The starting design is a 91-residue minibinder that rests its second and third helices against a mostly helical patch of a bacterial deoxynucleotide monophosphate kinase.

Target sequence: MLSSHQLIGIIGFARTGKDALASILSKLMQEKGDQCKITSFAYYLKKDVDSFLQSRLNISAFTEDPKEKEIIRPLLVCWGTQIIRNKIDSEYWIRKMHNVRVVHRSQGIKTIIPDVRFENEVEWIHSLGGTTIYIERGEVGPINSDEEKHTKKLKKMCKFSFYWDNLEDFEHSGPKLVKDFLNDT

Starting binder sequence: MNKKNKIIFNMLKERIELYKELKKKGKVSEEDEKELNKIYDDMIELLKKVFKNKDDEDDEVEEKIIDEFLDAIKEILVFMLEIELKQKEKQ

The two are predicted to dock like this:
């Protein structure tokens, strides 16, 4: 049963509602008396570069300003994926998240990771007895053929699939859909 | 600290010193750009080896040293980008 898992990863494209699913799952688990935290890979990437971005660009990695977010987004992708993960160590961000999961486990806290993007991250979650949900929404899909191939493999690796219809209001319609999903699993 | 990584850290320090000497010149020739690219590539490969050598044990001193070298790579990347942007402004 999905609701009994201590570690849950969510995989899907931008704008598929990954954060909404994570938030709804967290609330439902808390209603059942569980302690739960949502923890992202992006947070640790931003934490890693925050002092550098502030000193060089006078922009916080955690900025809420849309213009500043647009400026730093390519830098976050370059450093986090193209350099660290792809050229130095494909497990660098996983090890940081692993340390967080160890602490959560010791405290009896369930962990939800909303931004799982790579095969070795899915494999890592499963190696700890965790589970994964591939999320889709309406007509949101891959931008190109390379992204499409990668996405198909990730979907096959995930333990569960979740589909949002083309809902415009996740907050009002989402909890029922997630509850129905949890009852069917 | 891992003994293999101590040797690699010395090699990384050497590359940082080479970078600092290049940065001091002020004007970067085509040969200097090739040397800068090699310094960057060497540091990437050396850090890759550091992570392959890591055991599962935490070592706060080693992690701090690794973070300092990762910061140095960020600085070198910015310098390489600045050179590239100045060349495009002349076109």
């Amino acid at each position: 049963m999905l609701s009994s898992h201590q570690l849950i990863g969510i995989i899907g494209f931008a704008r598929t509602g990954k954060d909404a699913l994570a938030s709804i799952l967290s609330k439902l688990m808390q209603e059942k008396g569980d302690q739960c935290k949502i923890t992202s890979f992006a947070y640790y990437l931003k934490k890693d570069v925050d002092s550098f971005l502030q000193s060089r660009l006078n922009i916080s990695a955690f900025t809420e300003d849309p213009k500043e977010k647009e400026i730093i987004r390519p830098l976050l992708v370059c450093w986090g994926t193209q350099i660290i993960r792809n050229k130095i160590d494909s497990e660098y961000w996983i090890r940081k998240m692993h340390n967080v999961r160890v602490v959560h486990r010791s405290q009896g806290i369930k962990t939800i990771i909303p931004d799982v993007r790579f095969e070795n991250e899915v494999e890592w979650i499963h190696s700890l007895g965790g589970t994964t949900i591939y999320i889709e929404r309406g007509e949101v899909g891959p931008i190109n053929s390379d992204e499409e191939k990668h996405t198909k493999k990730l979907k096959k690796m995930c333990k569960f699939s979740f589909y949002w219809d083309n809902l415009e209001d996740f907050e009002h319609s989402g909890p029922k859909l997630v509850k129905d999903f949890l009852n069917d699993t | 600290m891992n003994k293999k990584n101590k040797i690699i850290f010395n090699m990384l320090k050497e590359r940082i010193e080479l970078y600092k000497e290049l940065k001091k010149k002020g004007k970067v020739s085509e040969e200097d750009e090739k040397e800068l690219n090699k310094i960057y590539d060497d540091m990437i490969e050396l850090l890759k080896k550091v992570f392959k050598n890591k055991d599962d044990e935490d070592d706060e001193v080693e992690e701090k040293i690794i973070d300092e070298f990762l910061d140095a790579i960020k600085e070198i990347l910015v310098f390489m980008l600045e050179i590239e942007l100045k060349q495009k402004e002349k076109q």

On binder helix 2, I44, L47, K48 and F51 gather around target I88. On helix 3, L70, I73, K74 and L77 surround target W79, and V78 lies against target F52 and R56. Salt bridges link binder K74 to target D48, and binder E75 and E82 to target R56.

All structures and binding outcomes here are computed predictions, not measurements. Each variant makes its replacements in the parent, the best binder up to that point.

K74V with E75D produces tighter predicted binding than the starting design. V74 gives up the salt bridge to target D48, but keeps target F52 and W79 and adds V49. The shorter D75 still pairs with target R56 and now also meets F52. Helix 2 contacts change too, with binder Y40 and I44 reaching target I83. The added packing may outweigh the lost charge pair, though neither replacement can be credited alone. This variant becomes the parent.

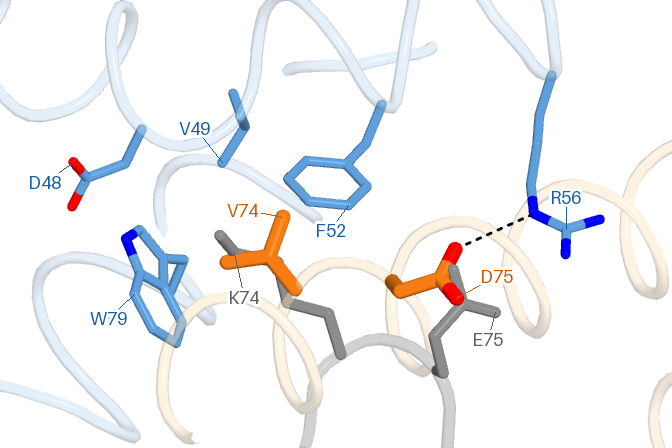
K74V and E75D with target D48, V49, F52, R56 and W79; old side chains are gray, new ones orange and target residues blue. These views use one predicted model apiece and draw its polar contacts as dashes; the text follows the consensus of the predictions, so the two can differ.

The variant L47E with E82I is classed as strongly reducing predicted affinity. In the parent, L47 touches target I88, while E82 pairs with target R56 and leans on L57. The variant has no reliable bound arrangement. A charge beside a hydrophobic residue and a lost salt bridge are both plausible causes.

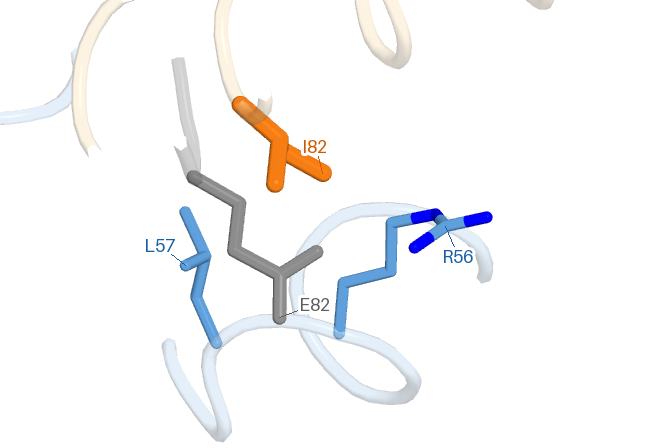
E82I overlaid on the parent's pose, with target R56 and L57.

Predicted affinity for L47Y with D71F is severely compromised. The original residues contact target I88 and F52, respectively, and the variant cannot be placed with confidence. The aromatic rings may be too bulky for these sites.

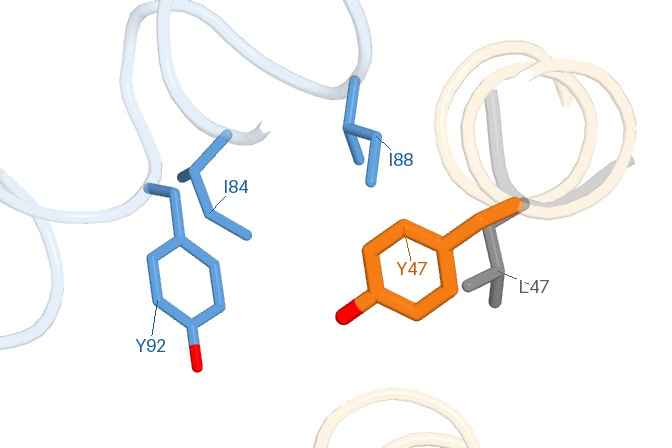
L47Y overlaid on the parent's pose, with target I84, I88 and Y92.

Introduced into the parent, L70A with F79W produces a large loss in modeled binding. Binder L70 normally sits against target W79 and Y92, and F79 against target R56. No dependable complex emerges. Alanine probably leaves a gap beside the target's rings, although the larger tryptophan may contribute.

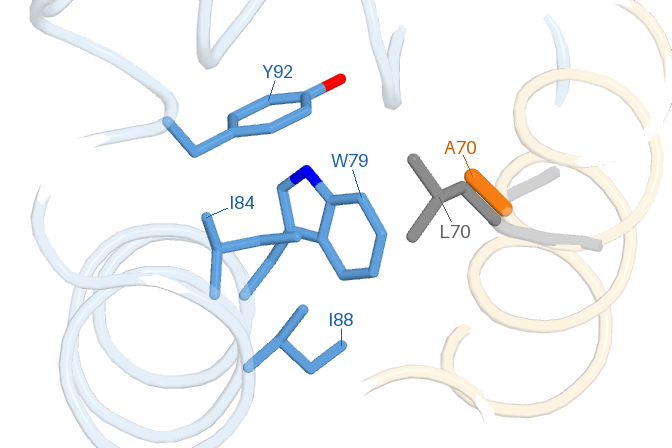
L70A overlaid on the parent's pose, with target W79, I84, I88 and Y92.

D67E, compared with the parent, produces much looser predicted binding. Binder D67 only grazes target Y92, and glutamate keeps the charge while adding one methylene, yet the binder's placement becomes uncertain. The contacts do not explain this result.

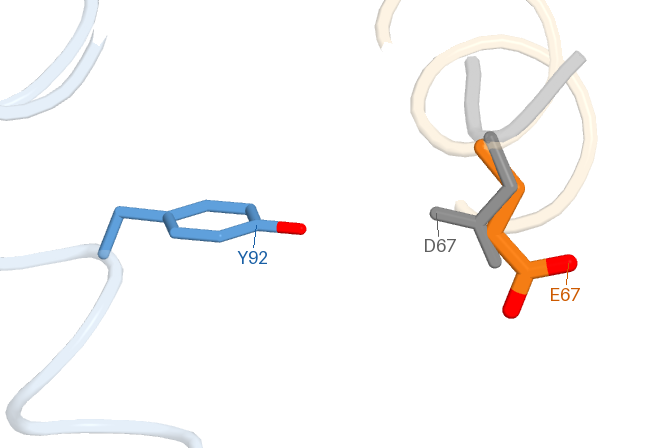
D67E overlaid on the parent's pose, with target Y92.

The pair I73N and L77I is classed as sharply lowering computed affinity. Both parent residues press against target W79, and L77 also reaches target I83. The variant finds no convincing fit. Polar asparagine may suit the tryptophan ring poorly, and isoleucine, which branches closer to the backbone, may not fill leucine's space.

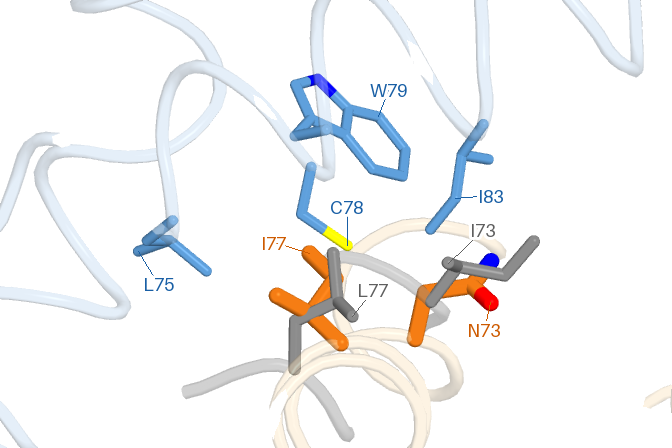
L77I and I73N with target L75, C78, W79 and I83.

Expected affinity for L70E with E82P is greatly diminished. The replacements put a charge where L70 meets target W79 and Y92, and remove an acid that pairs with target R56. Proline also tends to break helices. Without a trustworthy bound structure, any of these could be responsible.

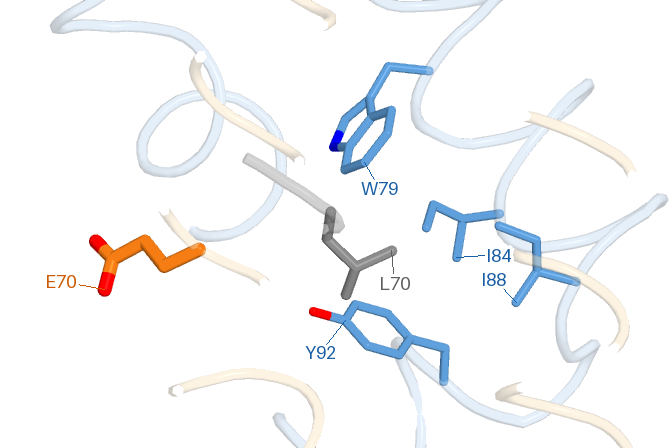
L70E overlaid on the parent's pose, with target W79, I84, I88 and Y92.

On its own, L70H produces a large loss in predicted binding. The parent's leucine contacts target W79 and Y92, whereas the histidine variant has no well-defined position on the target. This single replacement suggests that the site favors a nonpolar side chain of leucine's shape over a polar ring.

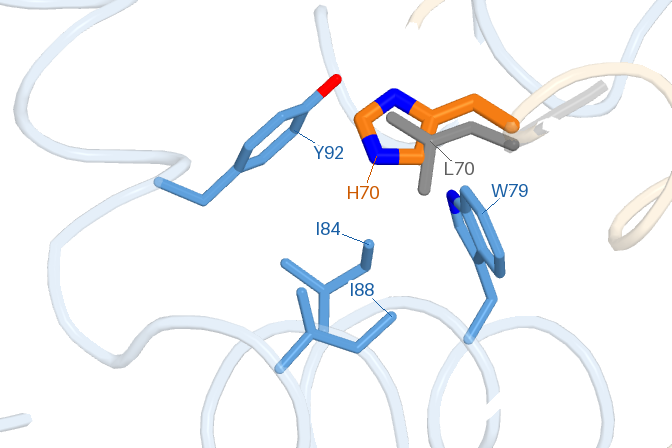
L70H overlaid on the parent's pose, with target W79, I84, I88 and Y92.

K48L gives far looser modeled binding than the parent. Binder K48 lies along target K87, so leucine removes a positive charge from beside another, yet no credible docking results. Its branched shape may fit poorly, but the contacts leave the cause open.

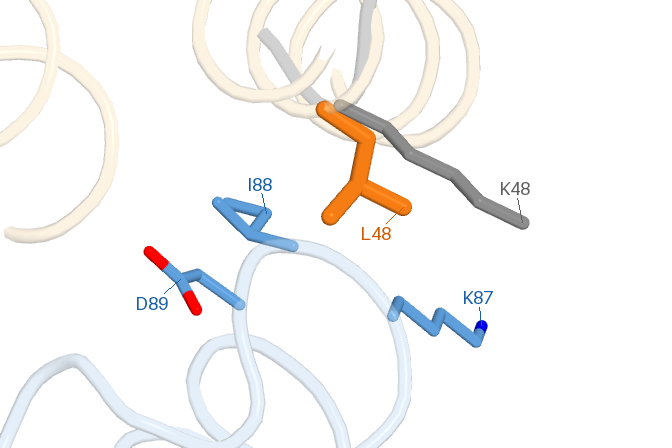
K48L overlaid on the parent's pose, with target K87, I88 and D89.

The variant L81Y is predicted to be strongly affinity-reducing. Binder L81 nestles against target L57 and L75 in a cluster of leucines. Where the variant binds is unresolved, and tyrosine may be too long or too polar for that cluster.

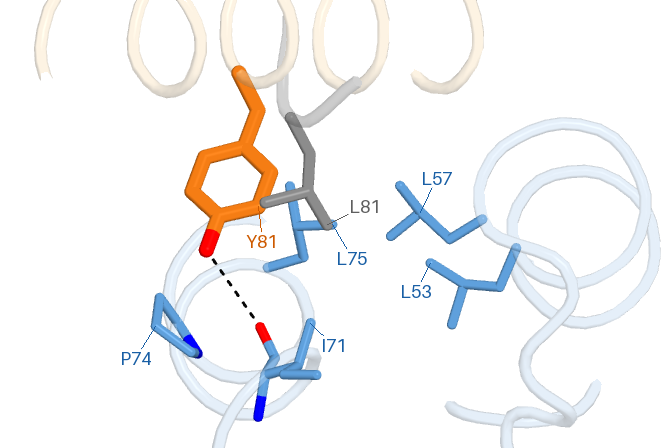
L81Y with target L53, L57, I71, P74 and L75.

Computed affinity for F51L is badly compromised. The binder's phenylalanine spans target I88, D89 and Y92, and with leucine there the complex cannot be modeled reliably. Hydrophobicity alone seems insufficient, so the ring's reach or flat face probably matters.

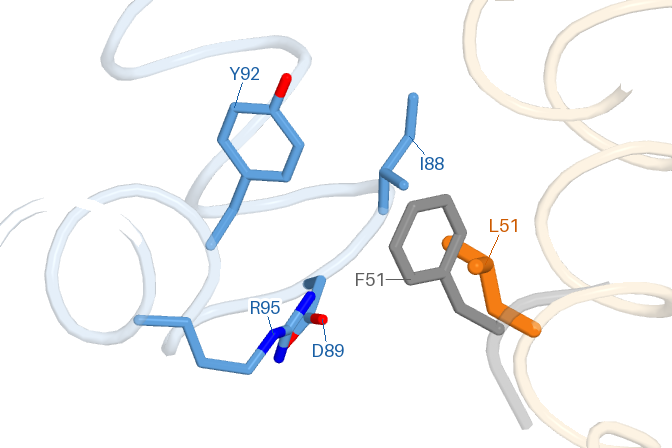
F51L with target I88, D89, Y92 and R95.

Introduced into the parent, K48A produces a gain in predicted binding. Where lysine lay against target K87, alanine only brushes K87 and I88, and binder L77 loses touch with target I83. Alanine favors helices and may relieve charge repulsion without leucine's bulk, which would fit both results at this position. This variant is the new parent.

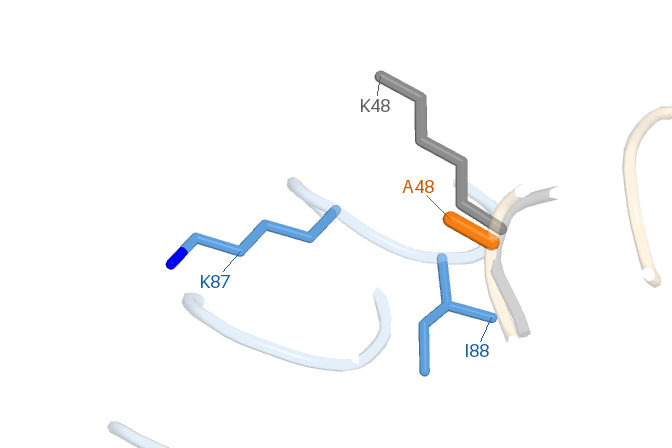
K48A with target K87 and I88.

V74K with F79L produces looser predicted binding than this parent. The restored K74 forms a salt bridge with target D48 and a hydrogen bond to its backbone, but lacks valine's contact with target V49. L79 makes no lasting contact, whereas F79 rested on target R56, and binder Y40 and I44 both leave target I83. These packing losses may outweigh the new polar bonds.

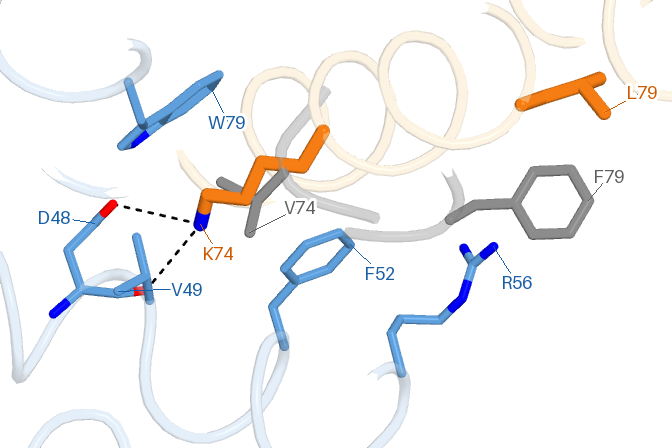
V74K and F79L with target D48, V49, F52, R56 and W79.

The variant D55F with L70H is classed as greatly reducing modeled affinity. Binder position 55, in a loop, has no stable target contact before or after. H70 stays against target W79 but trades packing with target Y92 for a hydrogen bond, and binder V78 loses target L53. Given the result for L70H alone, histidine is the likelier cause.

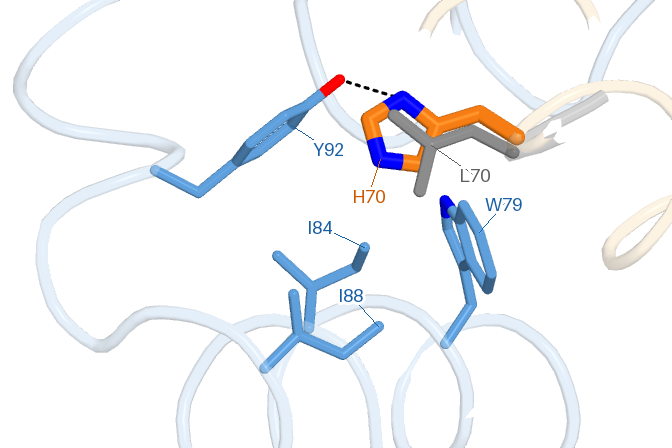
L70H with target W79, I84, I88 and Y92.

Predicted affinity for F51L with V78Y is heavily compromised. Binder V78 fits among target F52, L53, R56, L57 and L75. Y78 instead touches target P74 and hydrogen-bonds to the backbone of target I71, and the whole binder shifts. L51 keeps target I88 and gains W79, but loses D89 and Y92. New polar contacts from helix 2 to target Q82 and K87 do not make up the difference. Tyrosine probably overfills the valine's pocket, though F51L is already damaging alone.

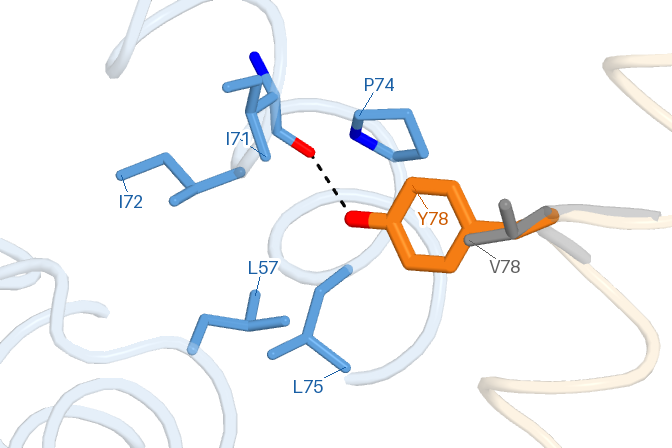
V78Y, with the parent overlaid on the new pose, beside target L57, I71, I72, P74 and L75.

Introduced together, I44V and V74K produce a gain in predicted binding. V44 retains isoleucine's contacts with target I83 and K87. K74 keeps valine's contacts with target V49, F52 and W79 while adding a salt bridge and a backbone hydrogen bond to target D48. Binder A48 also settles onto target I88. Unlike the earlier V74K variant, this one preserves F79 and the surrounding packing, which may let the polar bonds pay off. Neither replacement is tested alone, and both are carried forward.

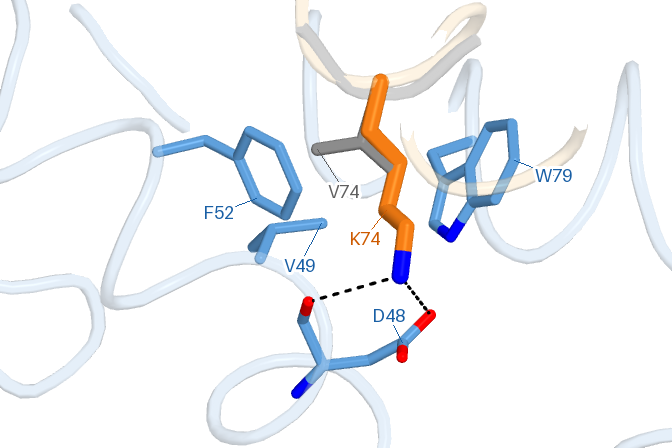
V74K with target D48, V49, F52 and W79.

L85F, compared with the parent, produces much looser computed binding. Binder L85 touches target L57 and I71, whereas F85 finds no consistent partner. Binder V44 also loses target I83, and K74 loses packing against target D48 and V49. The ring probably cannot fit in leucine's place.

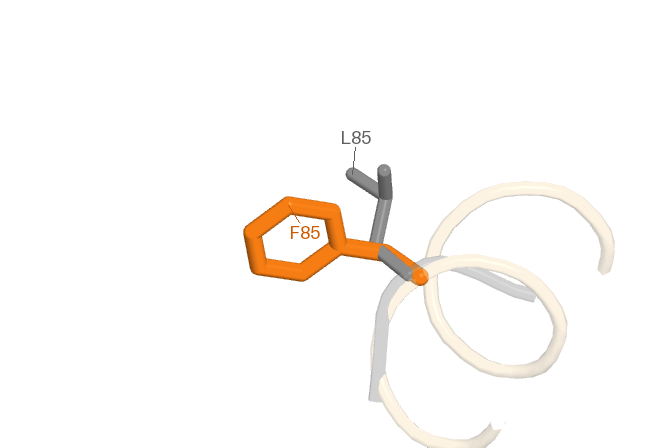
L85F, with the parent overlaid on the new pose and no target residue near enough to draw.

The best design overall is the variant made by I44V with V74K. It differs from the start by I44V, K48A and E75D, since position 74 has returned to lysine. Its interface is modeled with confidence, and its predicted binding is far better than the starting design's.

Final binder sequence: MNKKNKIIFNMLKERIELYKELKKKGKVSEEDEKELNKIYDDMVELLAKVFKNKDDEDDEVEEKIIDEFLDAIKDILVFMLEIELKQKEKQ

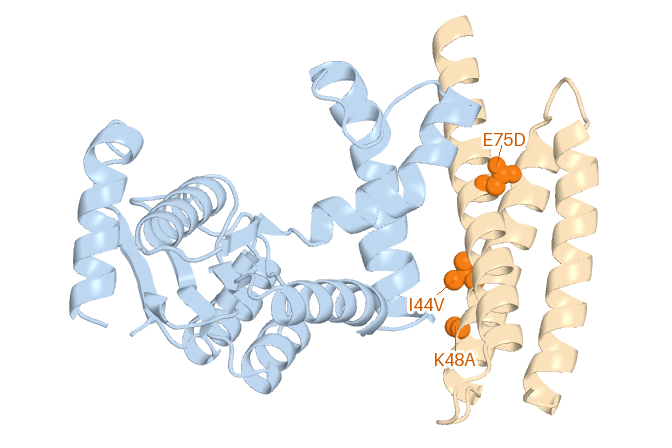
The final complex, with the target pale blue, the binder pale orange and side chains that differ from the start as orange spheres.

Against this target, the predictions favor a closely fitted aliphatic face on binder helix 3. L70, I73 and L77 cover target W79, a small V78 fills the pocket beside target F52, and L81 and L85 meet target L57. On helix 2, they favor V44, L47, a small A48 and an aromatic F51 along the target's surface from I83 to D89. Charged residues do best where they also pack: binder K74 pairs with target D48 while lying against its hydrophobic neighbors, and binder D75 and E82 pair with target R56, with binder F79 alongside.

The predictions disfavor a polar residue at binder position 70, leucine at 48 or 51, aromatic rings at 81 or 85, and glutamate in place of D67. Paired replacements also suggest avoiding charge or bulk at 47, tyrosine at 78 and proline within helix 3.